A surface that mixes aromatic and aliphatic side chains with charged ones poses a double problem: a binder has to cover the greasy parts closely without burying a charge that has no partner. The site here was such a surface, formed by helices, strands and loops of a probable chemoreceptor glutamine deamidase, CheD, from Planctomycetota. The binder was a nanobody of 119 residues. All structures were predicted, and every verdict on binding was computed from their interfaces rather than measured.

Target sequence: MTAGMVRKFLRPGGFYAGRQSVIAETLVGSCVAVCLYNFKERFGAMNHFLRARPHDMGDADIGQYGVLSTQHLVEAVMRLDPELTHYRASVFGGAAVLRTPNADNRIGAANVQAALEILGSARIRVVHQEVGGTRGRRIRFNTETGEIECRFAGDIRGPRGEP

Starting nanobody: QVQLVESGGGLVQAGGSLRLSCAASGSILEILSMGWYRQAPGKQRELVATINYDGTINYADSVKGRFTISRDNAKNTVYLQMNSLKPEDTAVYYCRHLLWVGDIADVYWGQGTQVTVSS

Modelled complex:
Amino acid sequence: MTAGMVRKFLRPGGFYAGRQSVIAETLVGSCVAVCLYNFKERFGAMNHFLRARPHDMGDADIGQYGVLSTQHLVEAVMRLDPELTHYRASVFGGAAVLRTPNADNRIGAANVQAALEILGSARIRVVHQEVGGTRGRRIRFNTETGEIECRFAGDIRGPRGEP
Amino acid sequence: QVQLVESGGGLVQAGGSLRLSCAASGSILEILSMGWYRQAPGKQRELVATINYDGTINYADSVKGRFTISRDNAKNTVYLQMNSLKPEDTAVYYCRHLLWVGDIADVYWGQGTQVTVSS
């Protein structure tokens, strides 16, 4: 008797929350992904956002803003189980992937801070962070088990291990 | 199955107005957020306006004062009234909703409607 696992890929602005077991995946550069796992009831939720706050950036991509998306993520899991102490959060992304001569690589840091502020306000414990740096990340979250794989984009080498 | 269908796009001269509608159909348990996005040629898709389940509204700075989002919850329909249109508003406009379908909250997109603003 095998429960089927749906694979869900989240593009920027993407979102998932539900009691069904899924494999949620995403790729983040300067974007951030937040994973929430309910260890009591064994389900999860995940978002993928680009920017910290609407007024901190131009008006492009407000729907990818992590403040709103992370607030919605917390609201969605509260509808499933309102006891927020049952959740553990993990935060990924916020890399400085843009090649620019200025200090504008702070977009990644702003995205991480936005996620942490929302999670802190909700009093959800953050148990893992893989943030910053200069490389994008691939994230695979098993919402049944709570297991999360995080690998740098381009880290997978062929069978020969060539440079 | 959930479908979002936009309507109301078209060609309009600068300074004109259009009203977009997005009707949601299917087995929707609850709407968490409804919104409008747009994508101009060569640009990333960007948020235009959202209205949350609690009535909180957000607008992109580029459209504040010109665009108004509203909803009719009985019809699961969201509207975008676009006034004082500029050539820079030319884009494909998409509705995007965050919806509960059964016990799953997920994002749904419409197919898009073209808005063209001529000078």
């Amino acid at each position: 008797m095998t429960a089927g696992m749906v694979r869900k890929f989240l593009r920027p602005g993407g979102f998932y929350a539900g009691r069904q077991s899924v494999i949620a995946e995403t790729l983040v550069g300067s974007c951030v992904a937040v994973c929430l796992y309910n260890f009591k009831e064994r389900f999860g939720a995940m978002n993928h956002f680009l920017r910290a706050r609407p007024h901190d950036m131009g008006d492009a991509d407000i729907g990818q803003y992590g403040v709103l998306s992370t607030q919605h993520l917390v609201e969605a899991v509260m509808r499933l189980d309102p006891e927020l102490t049952h959740y553990r959060a993990s935060v990924f992304g916020g890399a400085a992937v843009l090649r620019t001569p200025n200090a504008d690589n702070r977009i990644g840091a702003a995205n991480v801070q936005a996620a942490l502020e929302i999670l802190g306000s909700a009093r959800i414990r953050v148990v893992h962070q893989e943030v910053g740096g200069t490389r994008g990340r691939r994230i695979r979250f098993n919402t049944e088990t709570g297991e999360i794989e995080c690998r740098f984009a381009g880290d997978i080498r062929g069978p020969r291990g060539e440079p | 199955q959930v479908q979002l269908v936009e309507s109301g796009g078209g060609l309009v001269q600068a300074g004109g107005s259009l009203r977009l509608s997005c009707a949601a159909s299917g087995s929707i348990l609850e709407i968490l957020s409804m919104g409008w996005y747009r994508q101009a040629p060569g640009k990333q898709r960007e948020l235009v306006a959202t209205i949350n389940y609690d009535g909180t509204i957000n607008y992109a700075d580029s459209v504040k004062g010109r665009f108004t989002i509203s909803r009719d919850n009985a019809k699961n329909t969201v509207y975008l009234q676009m006034n004082s249109l500029k050539p820079e508003d030319t884009a494909v406009y998409y509705c995007r909703h965050l919806l509960w379908v059964g016990d799953i909250a997920d994002v749904y997109w419409g197919q898009g409607t073209q808005v063209t603003v001529s000078s």

Residues are numbered sequentially along each chain, not by an antibody scheme. In the starting model, the binder's CDR3 lay against target residues Phe15, Tyr16 and Ala17 on a strand and reached the helix bearing His72 and Arg79, which CDR1 and CDR2 also met. Each trial altered the running best, initially this design, and was compared with it.

Trial 1 introduced p.Ala105Trp in CDR3, and predicted binding was reduced. Alanine had rested on the target's Phe15 and shared a backbone hydrogen bond with its Ala17. Tryptophan kept both and added packing against the target's Ala17, Ala76 and Arg79, but the binder's Trp100 lost Ala76 and Arg79. The new ring apparently competed for surface that was already covered.

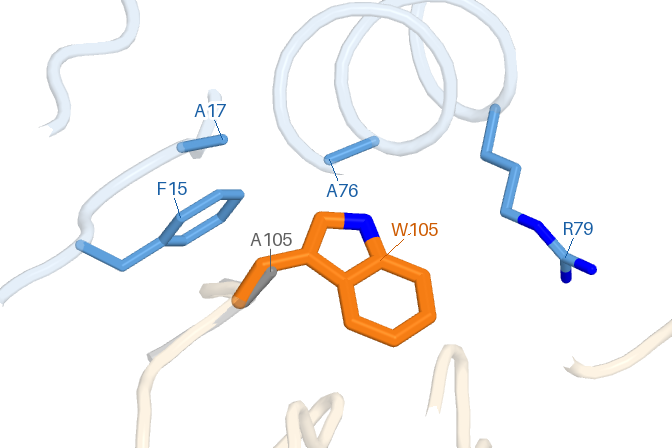
The p.Ala105Trp substitution, old side chain gray and new one orange, with target residues Phe15, Ala17, Ala76 and Arg79 in blue. Throughout, dashed lines are the polar contacts of just the one model drawn; the text counts only contacts that most of the models share.

Trial 2 made p.Ile104Leu, also in CDR3, and the variant underperformed badly in silico. Isoleucine had lain against the target's Tyr16 and Gln20; with leucine, the complex could not be placed reliably. Since the two are isomers, shape was the likely issue: isoleucine branches at the beta carbon, next to the backbone, and favors an extended chain.

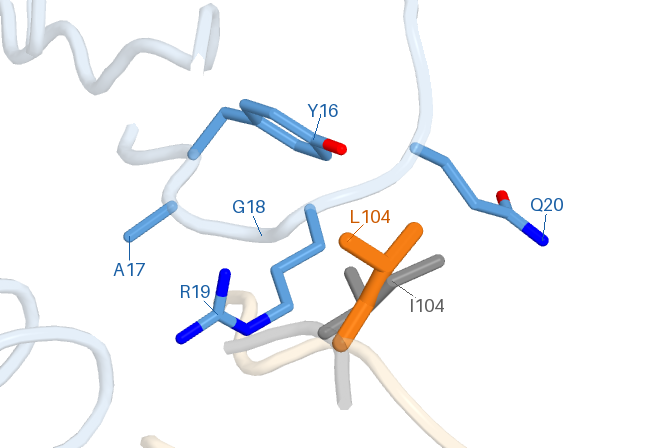
The p.Ile104Leu variant laid onto the earlier pose, near target residues Tyr16 and Gln20.

With p.Ile104Thr in trial 3, predicted affinity was lower. Threonine still met the target's Tyr16 but no longer reached Gln20. Its milder penalty than leucine's suggested that beta branching preserved the arrangement, while a shorter, more polar side chain covered less of the target.

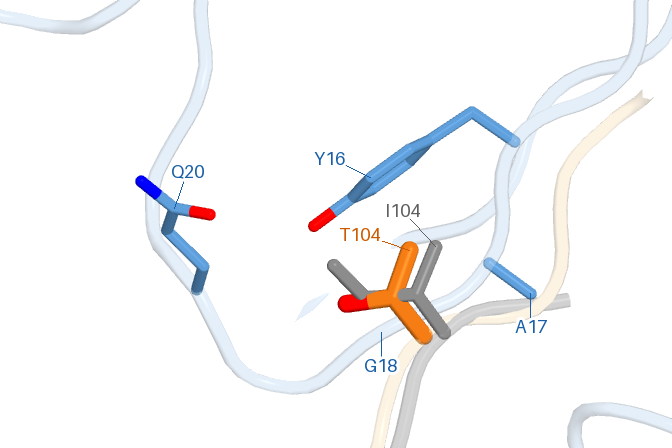
The p.Ile104Thr substitution beside target residues Tyr16 and Gln20.

Trial 4 combined p.Leu32Asn in CDR1 with p.Arg96Asn in CDR3, and the pair was computed to be highly unfavorable. Leucine had grazed the target's His72 and Glu75, and arginine had hydrogen-bonded to the backbone of its Gly13. The variant yielded no dependable binding arrangement. Asparagine offers neither leucine's nonpolar surface nor arginine's reach, but the two effects could not be separated.

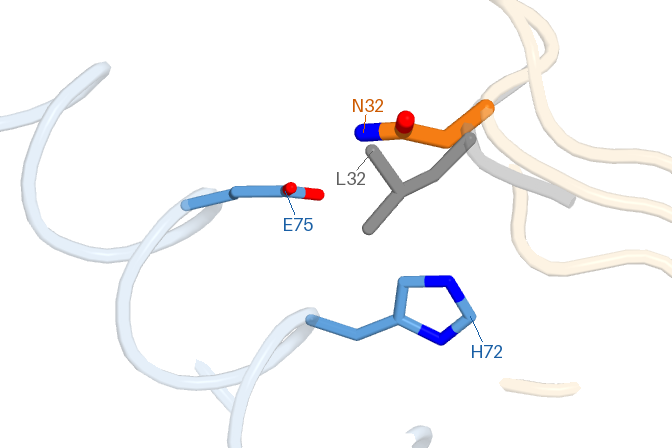
The p.Leu32Asn substitution laid onto the earlier pose, with target residues His72 and Glu75.

In trial 5, p.Tyr53Glu in CDR2 made the modelled interaction weaker. Tyrosine had only brushed the target's Glu75, and glutamate kept no consistent contact. Placing one carboxylate near another may have caused repulsion.

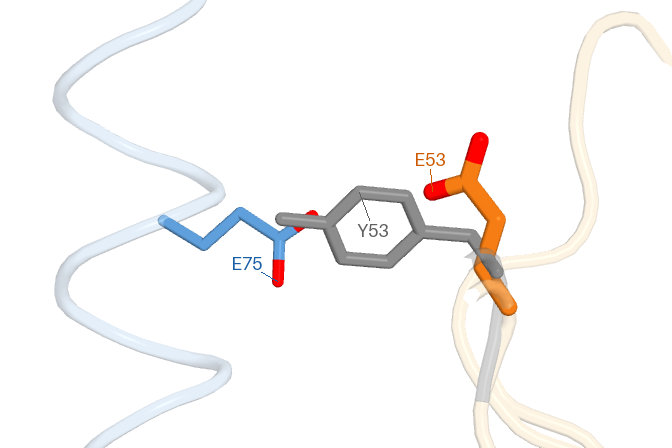
The p.Tyr53Glu substitution near the target's Glu75.

Trial 6 placed p.Leu29Pro in CDR1, and predicted binding was sharply reduced. Leucine had made only glancing contact with the target's Arg79, yet the proline variant had no trustworthy placement. So small a contact hardly explained the loss; proline, which restricts the backbone and lacks an amide hydrogen, may have distorted the loop.

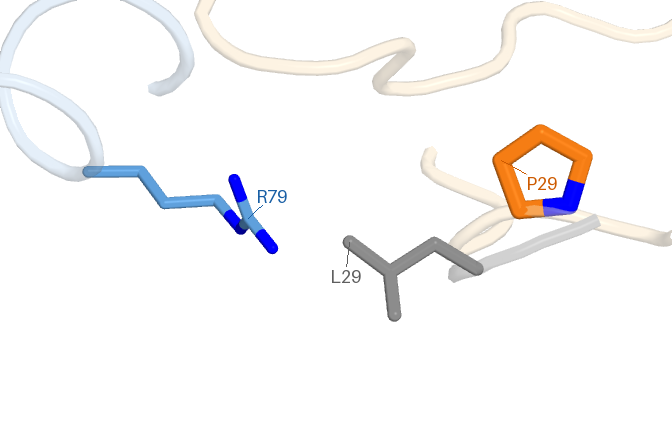
The p.Leu29Pro variant laid onto the earlier pose, near the target's Arg79.

Trial 7 paired p.Asn52Pro in CDR2 with p.Asp106Ser in CDR3, and predicted affinity was far lower. Asparagine had hydrogen-bonded to the target's His72, and aspartate had formed a salt bridge with its Lys8. The model of the variant was too uncertain to read. Proline cannot donate a hydrogen bond and serine carries no charge, so either could have contributed.

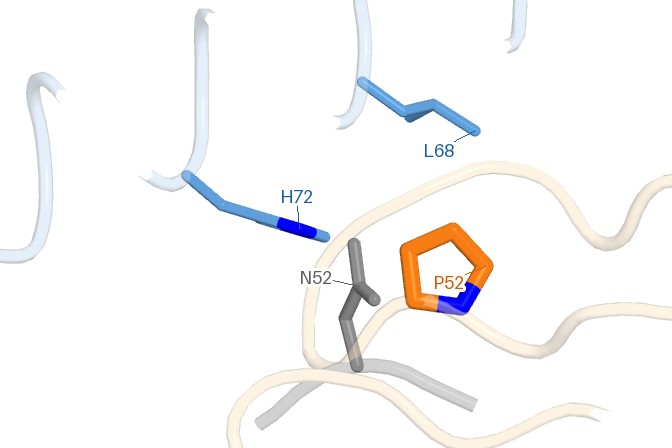
The p.Asn52Pro substitution with target residues Leu68 and His72.

Trial 8 made p.Leu98Ile in CDR3, and predicted binding was improved. Both side chains nestled against the target's Phe15 and His72, rings that suit a nonpolar partner. Elsewhere, the backbone of the binder's Tyr59 gained a hydrogen bond to the target's Gln64. Isoleucine may have seated the nanobody a little differently, though its own contacts did not explain the gain. This variant became the running best.

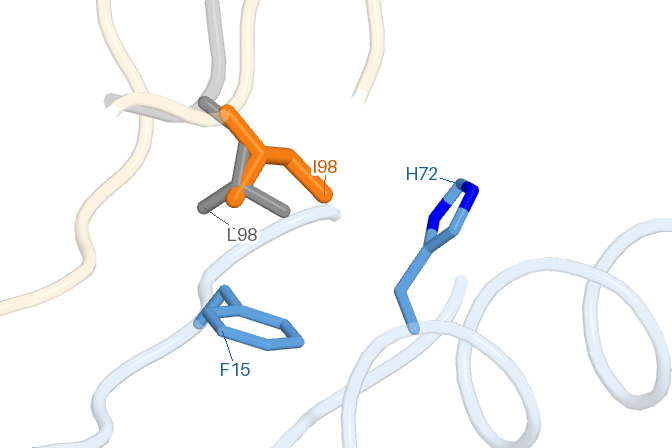
The p.Leu98Ile substitution against target residues Phe15 and His72.

With p.Ser33Leu in CDR1, trial 9 underperformed by a wide margin in silico. Leucine touched the target's His72 as serine had, but the binder's Leu32 and Ile98 lost that histidine, and its Glu30 stopped packing against the target's Arg79. The extra bulk probably pushed these neighbors away.

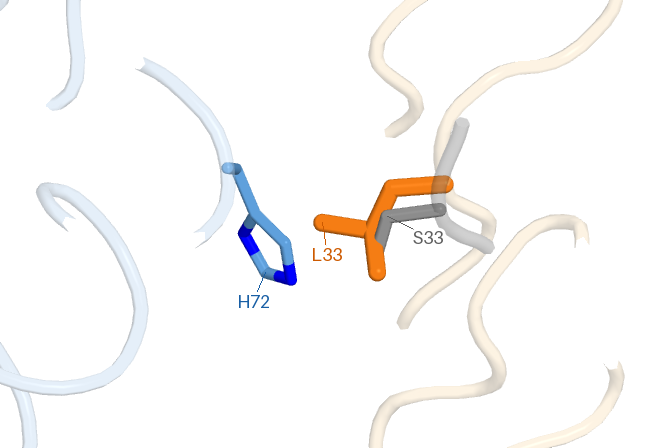
The p.Ser33Leu substitution beside the target's His72.

Trial 10 brought together p.Ile98Arg and p.Asp106Gln in CDR3, and the modelled interaction became much weaker. No credible complex remained to replace isoleucine's packing on the target's Phe15 and His72 or aspartate's salt bridge with its Lys8. Putting a charge in a nonpolar spot and neutralizing an ion pair were both plausible causes, and neither was isolated.

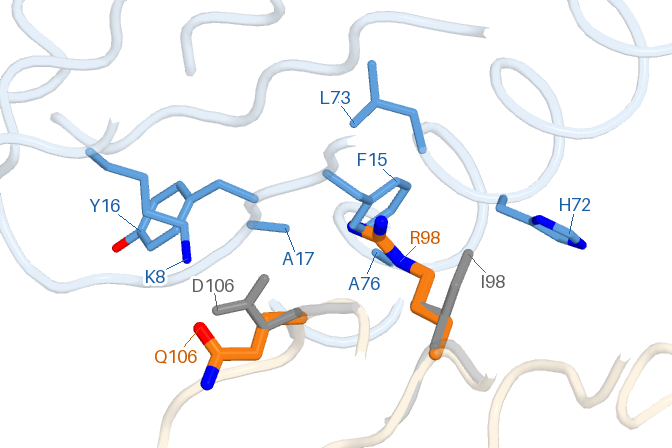
The p.Ile98Arg and p.Asp106Gln variant laid onto the earlier pose, with target residues including Lys8, Phe15 and His72.

Trial 11 combined p.Leu29Thr in CDR1 with p.Asp106Glu in CDR3, and predicted affinity was higher. In the running best, leucine had no persistent target contact, whereas threonine skimmed the target's Arg79. Glutamate retained the salt bridge to the target's Lys8 and, being one methylene longer than aspartate, also leaned on its Tyr16. That was a plausible benefit, but the credit belonged to the pair, and both were carried forward.

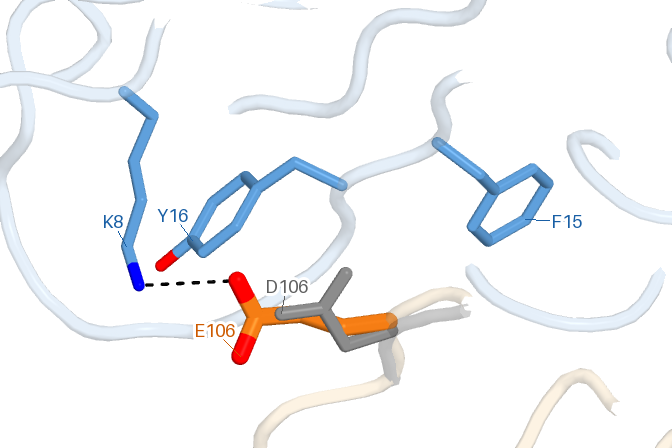
The p.Asp106Glu substitution with target residues Lys8, Phe15 and Tyr16.

In trial 12, p.Ser33Lys was computed to be strongly unfavorable. In the running best, serine both touched and hydrogen-bonded to the target's His72; lysine kept only the packing. The binder's Asn52 gained packing on His72, but its Tyr37, Gln44 and Tyr59 lost their respective contacts with the target's Leu50, Arg53 and Gln64. Such distant losses suggested that the long side chain disturbed how the whole nanobody sat.

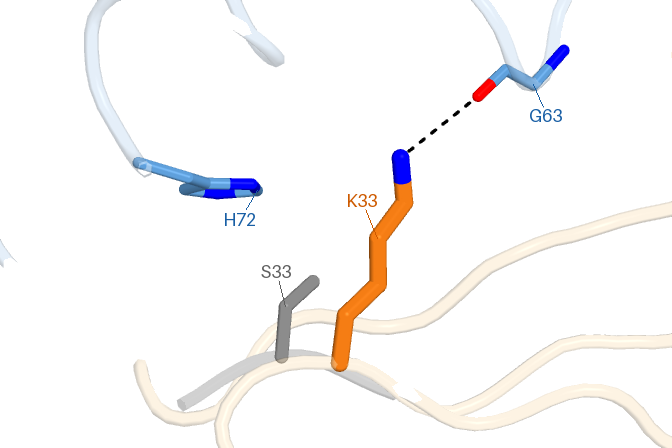
The p.Ser33Lys substitution with target residues Gly63 and His72.

Trial 13 introduced p.Asp103Arg in CDR3, and predicted binding fell steeply. Aspartate had formed a salt bridge with the target's Arg79, and the variant could not be positioned with any certainty. Reversing the charge presumably turned attraction into repulsion.

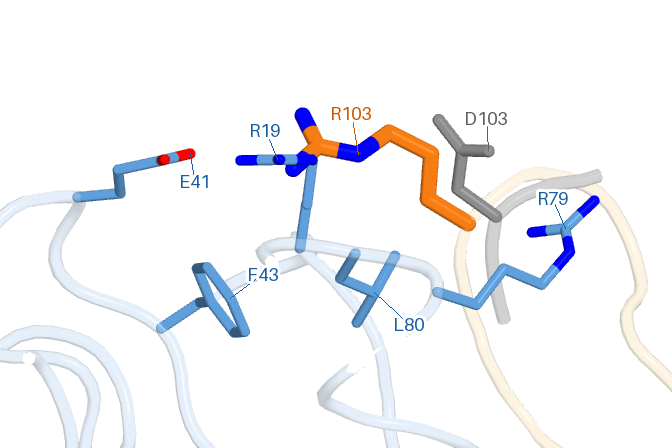
The p.Asp103Arg variant laid onto the earlier pose, with target residues including Arg19, Arg79 and Leu80.

Trial 14 joined p.Thr29Lys and p.Ser33Tyr in CDR1, and predicted affinity was much lower. Lysine lost threonine's light touch on the target's Arg79, while tyrosine met its His72 without serine's hydrogen bond. The nanobody shifted: its Tyr37 left the target's Leu50, and the backbones of its Leu47 and Tyr59 lost hydrogen bonds to the target's Tyr65 and Gln64. Crowding at position 33 fitted the earlier results, although a lysine near the target's arginine could also have hurt.

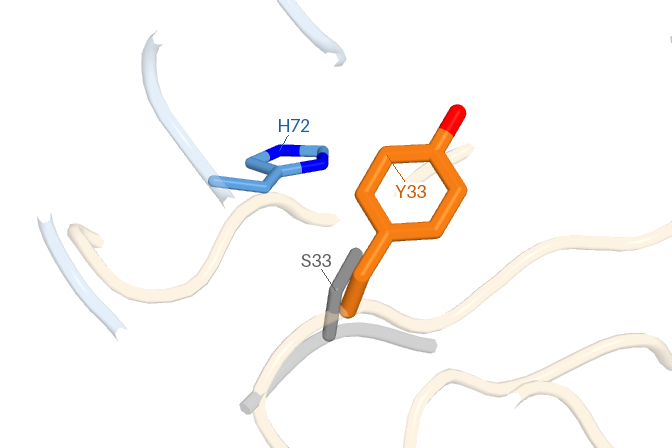
The p.Ser33Tyr substitution beside the target's His72.

Trial 15 made p.Ser33Thr, which outperformed the running best in silico and replaced it. Threonine packed against the target's His72 without serine's hydrogen bond, and the binder's Val107 gained contact with the target's Gly14. That hydrogen bond was evidently dispensable, so size better explained this position: one added methyl group seemed to fit where leucine, lysine and tyrosine did not.

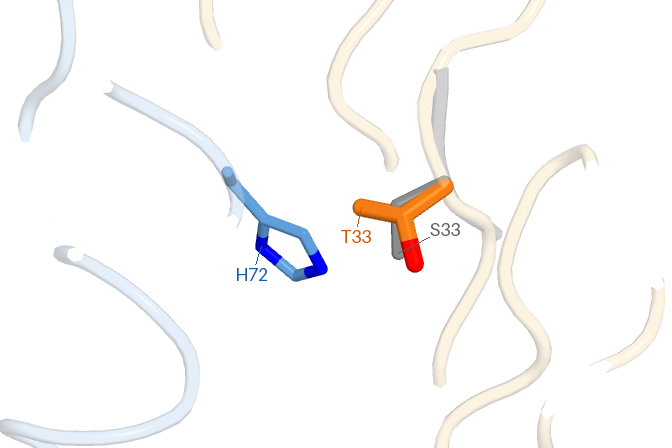
The p.Ser33Thr substitution beside the target's His72.

The best design overall carried p.Leu29Thr, p.Ser33Thr, p.Leu98Ile and p.Asp106Glu. Its interface was modelled with confidence, and its predicted binding was greatly improved over the start.

Final nanobody: QVQLVESGGGLVQAGGSLRLSCAASGSITEILTMGWYRQAPGKQRELVATINYDGTINYADSVKGRFTISRDNAKNTVYLQMNSLKPEDTAVYYCRHILWVGDIAEVYWGQGTQVTVSS

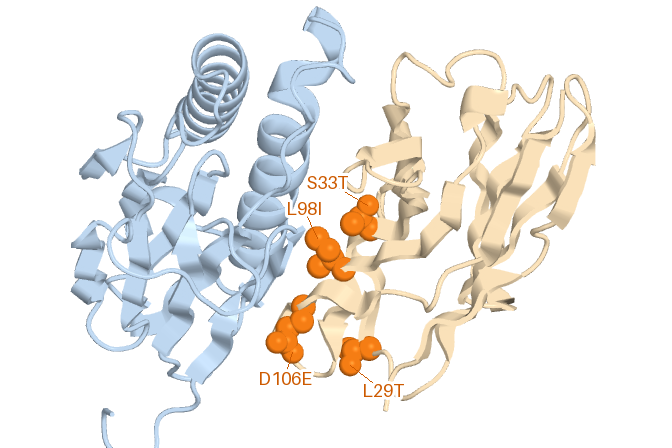
The final complex, target pale blue and binder pale orange, with side chains that differ from the start as orange spheres.

The predictions favored close-fitting side chains around the target's Phe15 and His72: isoleucine at binder position 98 and a small residue, best threonine, at 33. They favored isoleucine at 104 against the target's Tyr16 and Gln20, and alanine at 105, leaving Trp100 room to cover the target's Ala76, Arg79 and Leu80. Binder acids faced target bases, with Glu30 and Asp103 at Arg79 and Glu106 at Lys8. The best model also kept hydrogen bonds from the binder's Asn52 and Arg96, along with framework contacts, though their individual worth was not established. What the predictions disfavored was bulk at binder positions 33 and 105, leucine or threonine at 104, proline at 29, and like charges facing the target's Glu75 or Arg79.